Substitutions in a minibinder against a Hahella periplasmic binding protein

The target is a periplasmic binding protein domain-containing protein from Hahella.

Target sequence: MSSEVSAEGKVFVIAGKNINDINFINAWNGCREEAEKYGDTCMHIGEPDHPHFRIQDSVISRVLEKPIQGIAVSVTNSEYLAQNSLREAYDKNIPVVTFDSDLDLEHQYLRKGYIGPDNLEFGRALAREAQRYQPEGGNICLMSGAVFDPNLNKRILGVRRELSGNENLDRDQKLDGQNGWKEPVRCPWYNWDNYETSLQQMWEAIYRAEIDVFVSVGAWPVTNPELYMDVISPARQLFLESKEKTIIVGIGTPTEDQMSLLQKQYLHAYVIIDFTEMGRLVYHRLKSLSEGGDIPEWTRTSNRVLRWDDY

Starting binder sequence: GREITYENFLKYLFILMNMASEYIQRNPDSPYKAEMLRLQDRQMEIYDAGGGTEEAFRQLDEIKERIERIERA

This is the structural model for those sequences.
Amino acid sequence: MSSEVSAEGKVFVIAGKNINDINFINAWNGCREEAEKYGDTCMHIGEPDHPHFRIQDSVISRVLEKPIQGIAVSVTNSEYLAQNSLREAYDKNIPVVTFDSDLDLEHQYLRKGYIGPDNLEFGRALAREAQRYQPEGGNICLMSGAVFDPNLNKRILGVRRELSGNENLDRDQKLDGQNGWKEPVRCPWYNWDNYETSLQQMWEAIYRAEIDVFVSVGAWPVTNPELYMDVISPARQLFLESKEKTIIVGIGTPTEDQMSLLQKQYLHAYVIIDFTEMGRLVYHRLKSLSEGGDIPEWTRTSNRVLRWDDY
Amino acid sequence: GREITYENFLKYLFILMNMASEYIQRNPDSPYKAEMLRLQDRQMEIYDAGGGTEEAFRQLDEIKERIERIERA
């Protein structure tokens, strides 16, 4: 038993953006399922609901006082975390990886690798679905969470670069007619991770604004599928079936009820990231680091597309 | 009225944090930027002290009033 103290399970941490988000719960479950095979533990840390990046930083700093062997972070603000909790982890020699949302390039020395999708390509995939349903272009409104999240900002950039055909477009350059695509002045919508706000903003885009295509780079509007359905029901026959409006949503693995929205044609397509698989990979990368091994700079995950015309 | 719970405290805290952050993002050269950052520091002190109390809510109310005054300036 005493020689097994060093063979007692290692403790790894998943720090998502909030503890109640099904995507980060799925990543935690993926980590935990793999960890159990080797007698290790994955902890899931965070606050419920829509935490600010200062809160994520505080939650991370607190867990760094515990005897953990590694931590995976979905980054809410690269500069802030790099100046604070991730600096602390670096100084304590606690291995850090990022998943889902990476640090900006100048801060990546603070982490050992990134596990997740190409978020720029994810944005391109969203754009290609918009092109599929509106091949002549149109007025497009993008929805995102907060303005600081690296993954979300790369998705916005990916949409803009794909639709414009300009690989040198800067993040803040809105579409202004390129290839028939224009972003109205009121867009993009930033819902600050508030689900009710996302539904109010979508209602405005569908019923009041002259928007042809609505693209959410994350799942906020469909987090409560019943409420989403209530908002979209009048539009389904009047706007969506006639192809006057197109709705594309970036999401994790859809729940049965979220899949039902697609199958019943309440939106046109999902572009999907598998958070459970990310969590499994996070475990193995943190495990390797805890044993003195190396990991790849980027452990790529893929995305996939599900379309309403597949049903 | 508002119910004094930890859940409602977090919602209120997050709204105020986001208001301050949005102001700073929109107004990067504002003479009030440093004050907004200090208001966020006060919010973190309230959070770190536990939150979810009548006193915590009163302090957030004071912070809200200060943020709103800055936004109008």

All structures are computed rather than measured, and each outcome reflects how a structure prediction model scores that variant's interface.

(1) The first round makes the binder substitution D48->R, which scores below the starting design. On the binder's second helix, D48 forms a hydrogen bond with target S58 and a salt bridge with target R62. The arginine keeps neither interaction and only grazes S58. Replacing a negative charge with a positive one beside R62 is the likely cause of the loss. The starting design remains the parent sequence.

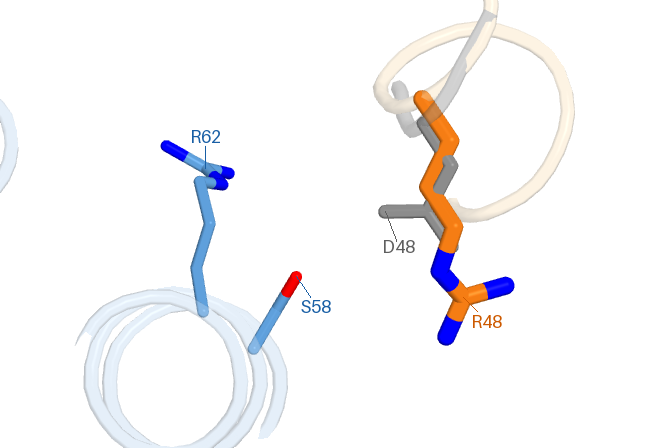
Binder D48->R beside target S58 and R62, with the old side chain in gray, the new one in orange and target residues in blue. Only one of the repeated predictions is pictured each time, with dashes for its possible hydrogen bonds; the discussion ignores those that don't recur across predictions.

(2) Y47->D, also on the binder's second helix, is far inferior to the parent sequence by the score. The tyrosine hydrogen-bonds to target E47 and R62 and rests against both, as well as against target I55. With aspartate, the model cannot place the binder with confidence, so there are no new contacts to compare. A short carboxylate probably cannot replace the ring's packing surface or the hydroxyl's reach, and it may repel target E47.

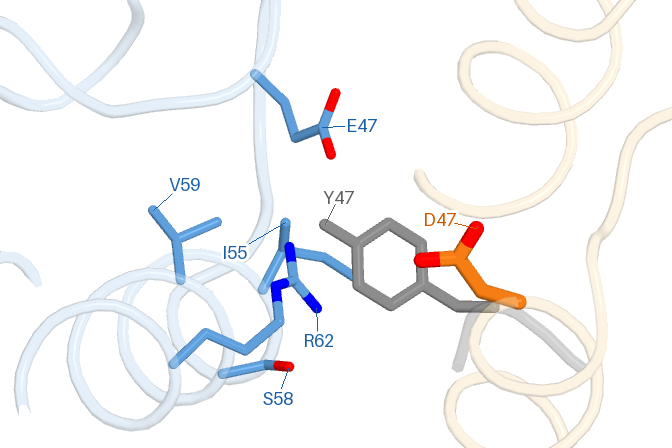
Binder Y47->D, overlaid on the parent's pose, with target E47, I55, S58, V59 and R62.

(3) On the binder's first helix, F14->N is expected to hurt binding severely. The phenylalanine lies against target H50, P51 and I55, whose rings and aliphatic atoms suit a large nonpolar neighbor. The asparagine variant has no reliable predicted arrangement on the target. A small polar amide plausibly gives up the packing that supports this particular pose without supplying an alternative.

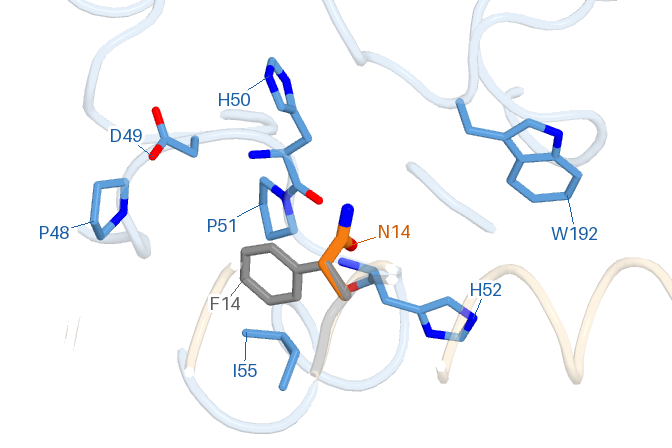
Binder F14->N, superimposed on the parent's pose, among target P48, D49, H50, P51, H52, I55 and W192.

(4) The variant carrying K11->M scores far below the parent sequence. K11, on the binder's first helix, makes only marginal contact with target D49, yet with methionine the binder's placement becomes uncertain. The contacts do not explain so large an effect. Loss of a longer-range attraction between the lysine and the acidic D49 is one possibility.

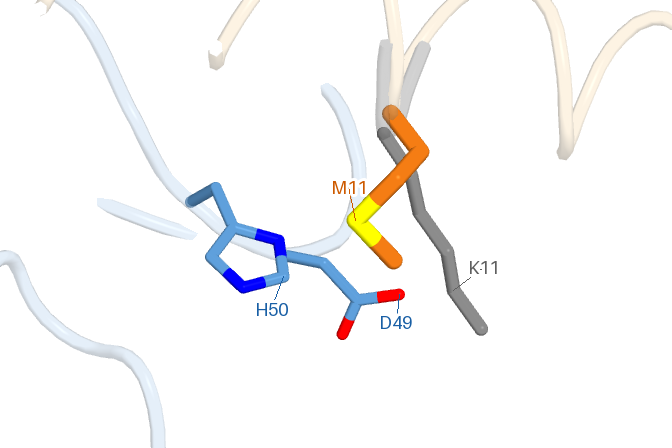
Binder K11->M near target D49 and H50.

(5) This round tests M17->L, which scores far above the parent sequence. From the binder's first helix, the methionine contacts target H52 and R54, whereas the leucine keeps H52 and meets target I55 in place of R54. Leucine is similarly hydrophobic but branched and less flexible, so it may fit more snugly against the isoleucine and lose less freedom on doing so. The substitution is carried forward, and this variant becomes the parent sequence.

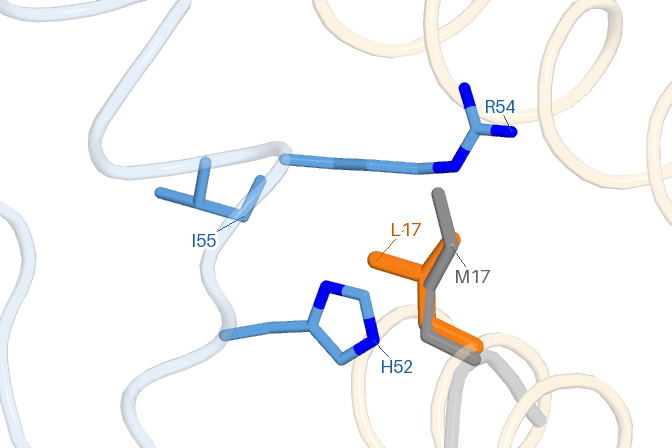
Binder M17->L with target H52, R54 and I55.

(6) With F14->E, the binder scores about level with the new parent sequence. In the parent, F14 lies against target H50. The variant adopts a different pose, in which the glutamate contacts target F53, A146, F148 and W192 and hydrogen-bonds to W192 and to the backbone of target V147. It also comes near the like charge of target D149. The new interactions may offset that repulsion and the lost ring, but because the binder has moved, the tie does not show that glutamate suits the original site. The parent sequence keeps F14.

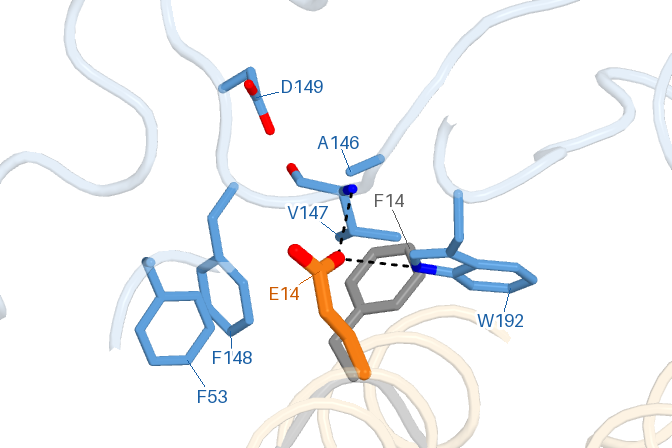
Binder F14->E, with the parent binder overlaid on the variant's pose, beside target F53, A146, V147, F148, D149 and W192.

(7) L17->Y is expected to hurt binding greatly. The binder's leucine nestles against target H52 and I55, and the model finds no dependable position for the binder once tyrosine takes its place. The long, rigid ring with its polar tip is probably too large for a space that accommodates leucine or methionine.

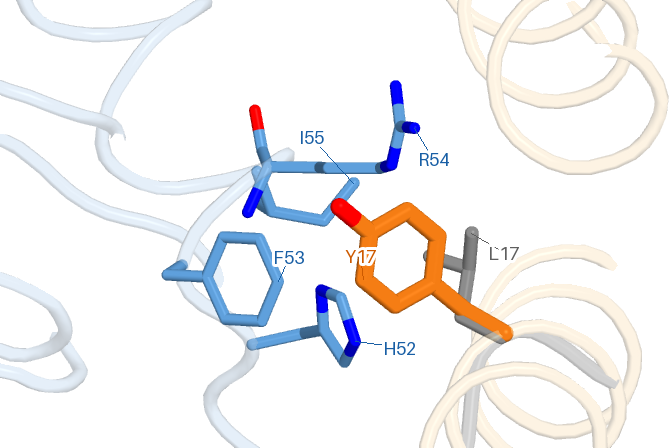
Binder L17->Y, placed on the parent's pose, with target H52, F53, R54 and I55.

(8) At the same binder position, L17->N is far inferior by the score. The leucine's contacts with target H52 and I55 give way to a complex too uncertain to interpret. Asparagine is close to leucine in size and shape, so polarity is a likelier cause here than crowding. Taken together, the variants at position 17 suggest a preference for a medium-sized nonpolar side chain.

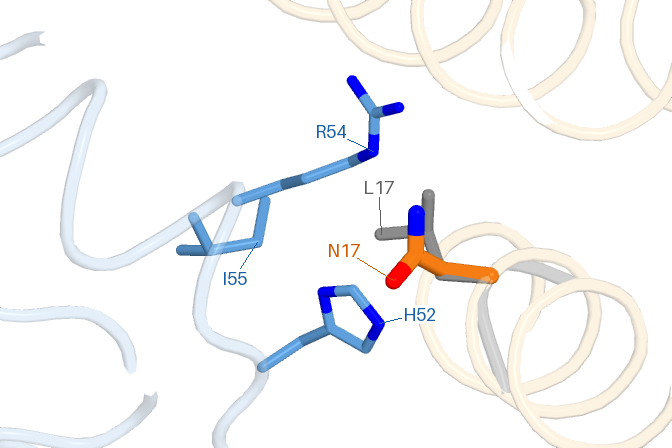
Binder L17->N, overlaid on the parent's pose, next to target H52, R54 and I55.

(9) The substitution L13->F, on the binder's first helix, scores far below the parent sequence. L13 only brushes target I55, and the phenylalanine variant cannot be positioned reliably. That slight contact does not account for the result. The larger ring might disturb the binder's own packing or displace neighbors such as L17, one helical turn away.

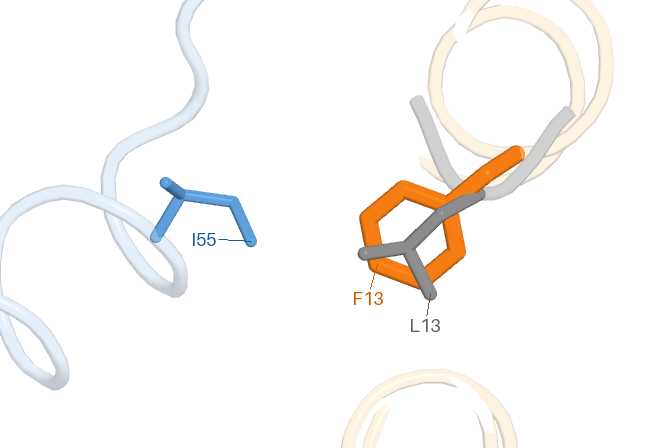
Binder L13->F beside target I55.

(10) F14->N, now made in the parent sequence containing L17, is expected to hurt by a wide margin. Binder F14 contacts target H50 in this parent, and, as in round 3, the asparagine variant yields no trustworthy pose. Leucine at position 17 therefore does not compensate for this substitution. Polarity alone cannot be the explanation, given the tie with glutamate. Asparagine may both lose the ring's packing and lack the reach or charge to support the alternative pose.

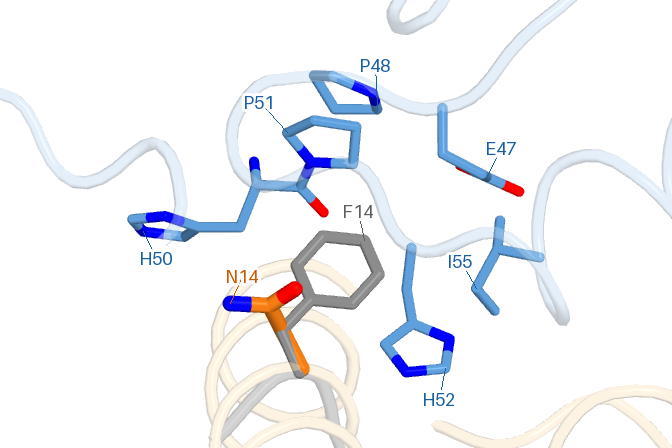
Binder F14->N, superimposed on the parent's pose, with target E47, P48, H50, P51, H52 and I55.

(11) D48->N leaves the binder far inferior by the score. The parent's aspartate still hydrogen-bonds to target S58 and pairs with target R62, while the variant has no well-defined placement. Asparagine retains the approximate shape and can form hydrogen bonds, but it cannot form a salt bridge, which points to the negative charge as the important feature. The contacts do not explain why this drop exceeds that for arginine in round 1, although the two rounds use different parents.

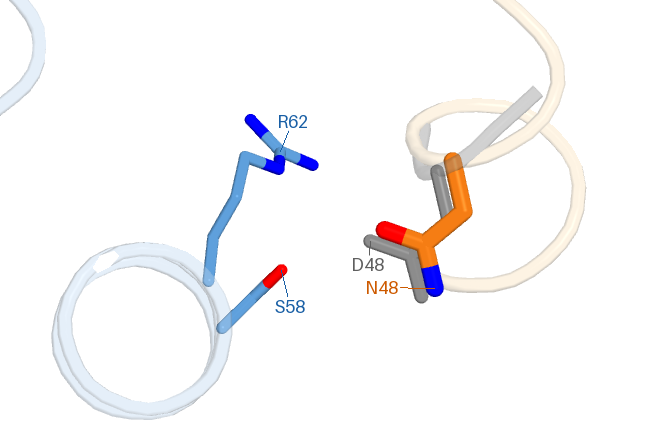
Binder D48->N, placed on the parent's pose, beside target S58 and R62.

(12) On the binder's second helix, M44->W scores far below the parent sequence. The methionine lies across target R54 and I55, where a flexible chain can adapt to both side chains. The model is unsure where the tryptophan variant sits. A bulky, rigid indole probably crowds this central part of the interface, where binder L17 also reaches I55.

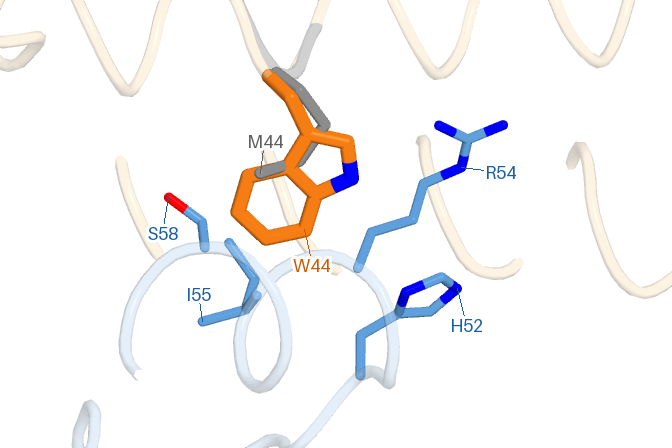
Binder M44->W, overlaid on the parent's pose, with target H52, R54, I55 and S58.

(13) L37->Y is inferior to the parent sequence by the score. At this position on the binder's second helix, both leucine and tyrosine make only glancing contact with target R54. Elsewhere in the variant, binder E22 gains a hydrogen bond to target W192. The contacts offer no clear reason for the decline, and they show that an added hydrogen bond need not mean a better predicted interface. L37 is retained.

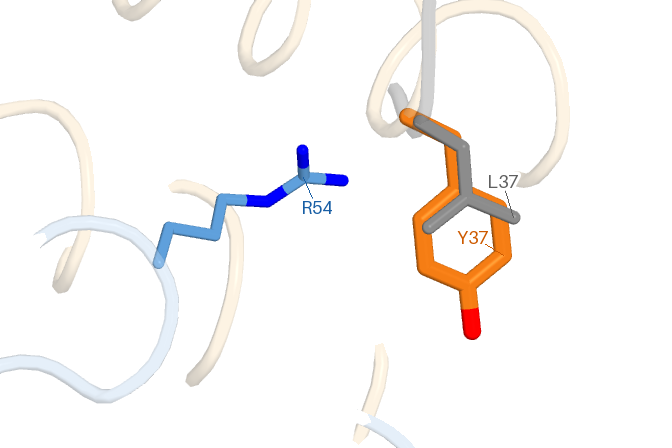
Binder L37->Y near target R54.

(14) The substitution Q25->Y is expected to help binding. Toward the end of the binder's first helix, both the glutamine and the tyrosine rest against target V147. Since the partner is unchanged, the gain plausibly comes from a better match of surfaces, as an aromatic ring offers valine more nonpolar area than a flexible, amide-tipped chain. Y25 is carried forward.

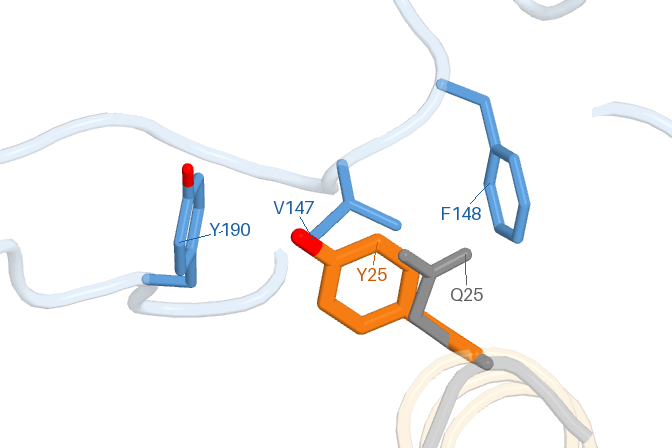
Binder Q25->Y with target V147, F148 and Y190.

The best design overall combines M17->L and Q25->Y. It scores far above the starting design, and its interface is predicted with confidence.

Final binder sequence: GREITYENFLKYLFILLNMASEYIYRNPDSPYKAEMLRLQDRQMEIYDAGGGTEEAFRQLDEIKERIERIERA

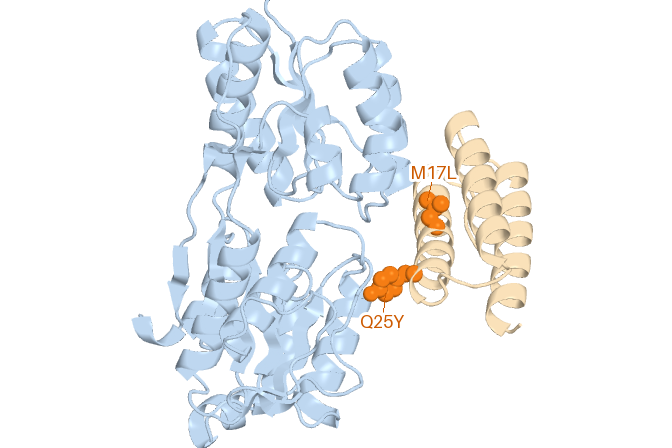
The whole final complex, with the target in pale blue, the binder in pale orange and the side chains introduced by M17->L and Q25->Y as orange spheres.

Against this target, the predictions favor a closely fitted nonpolar center, in which binder F14, L17 and M44 cover target H50, P51, H52, R54 and I55. Leucine is the best residue tried at position 17, and methionine is strongly preferred to tryptophan at 44. Phenylalanine suits position 14 in this pose, with glutamate matching it only in a different arrangement.

Around that center, the predictions favor complementary polar groups on the binder's second helix: a tyrosine at 47 that reaches target E47 and R62, and a negative charge at 48 facing target S58 and R62. On the first helix, they favor tyrosine over glutamine at 25, against target V147. The final model also places binder Q40 and D41 against target R54, binder Y6 and L10 against target E47, binder S21 against target H52, F148 and W192, and binder N18 and E22 against W192, although no round tests these positions.

The predictions disfavor large aromatic side chains at binder positions 13, 17, 37 and 44, asparagine at 14 or 17, aspartate at 47, and removal or reversal of the charge at 48. They also favor keeping K11, L13 and L37, where the substitutions tried are expected to hurt even though the original residues scarcely contact the target.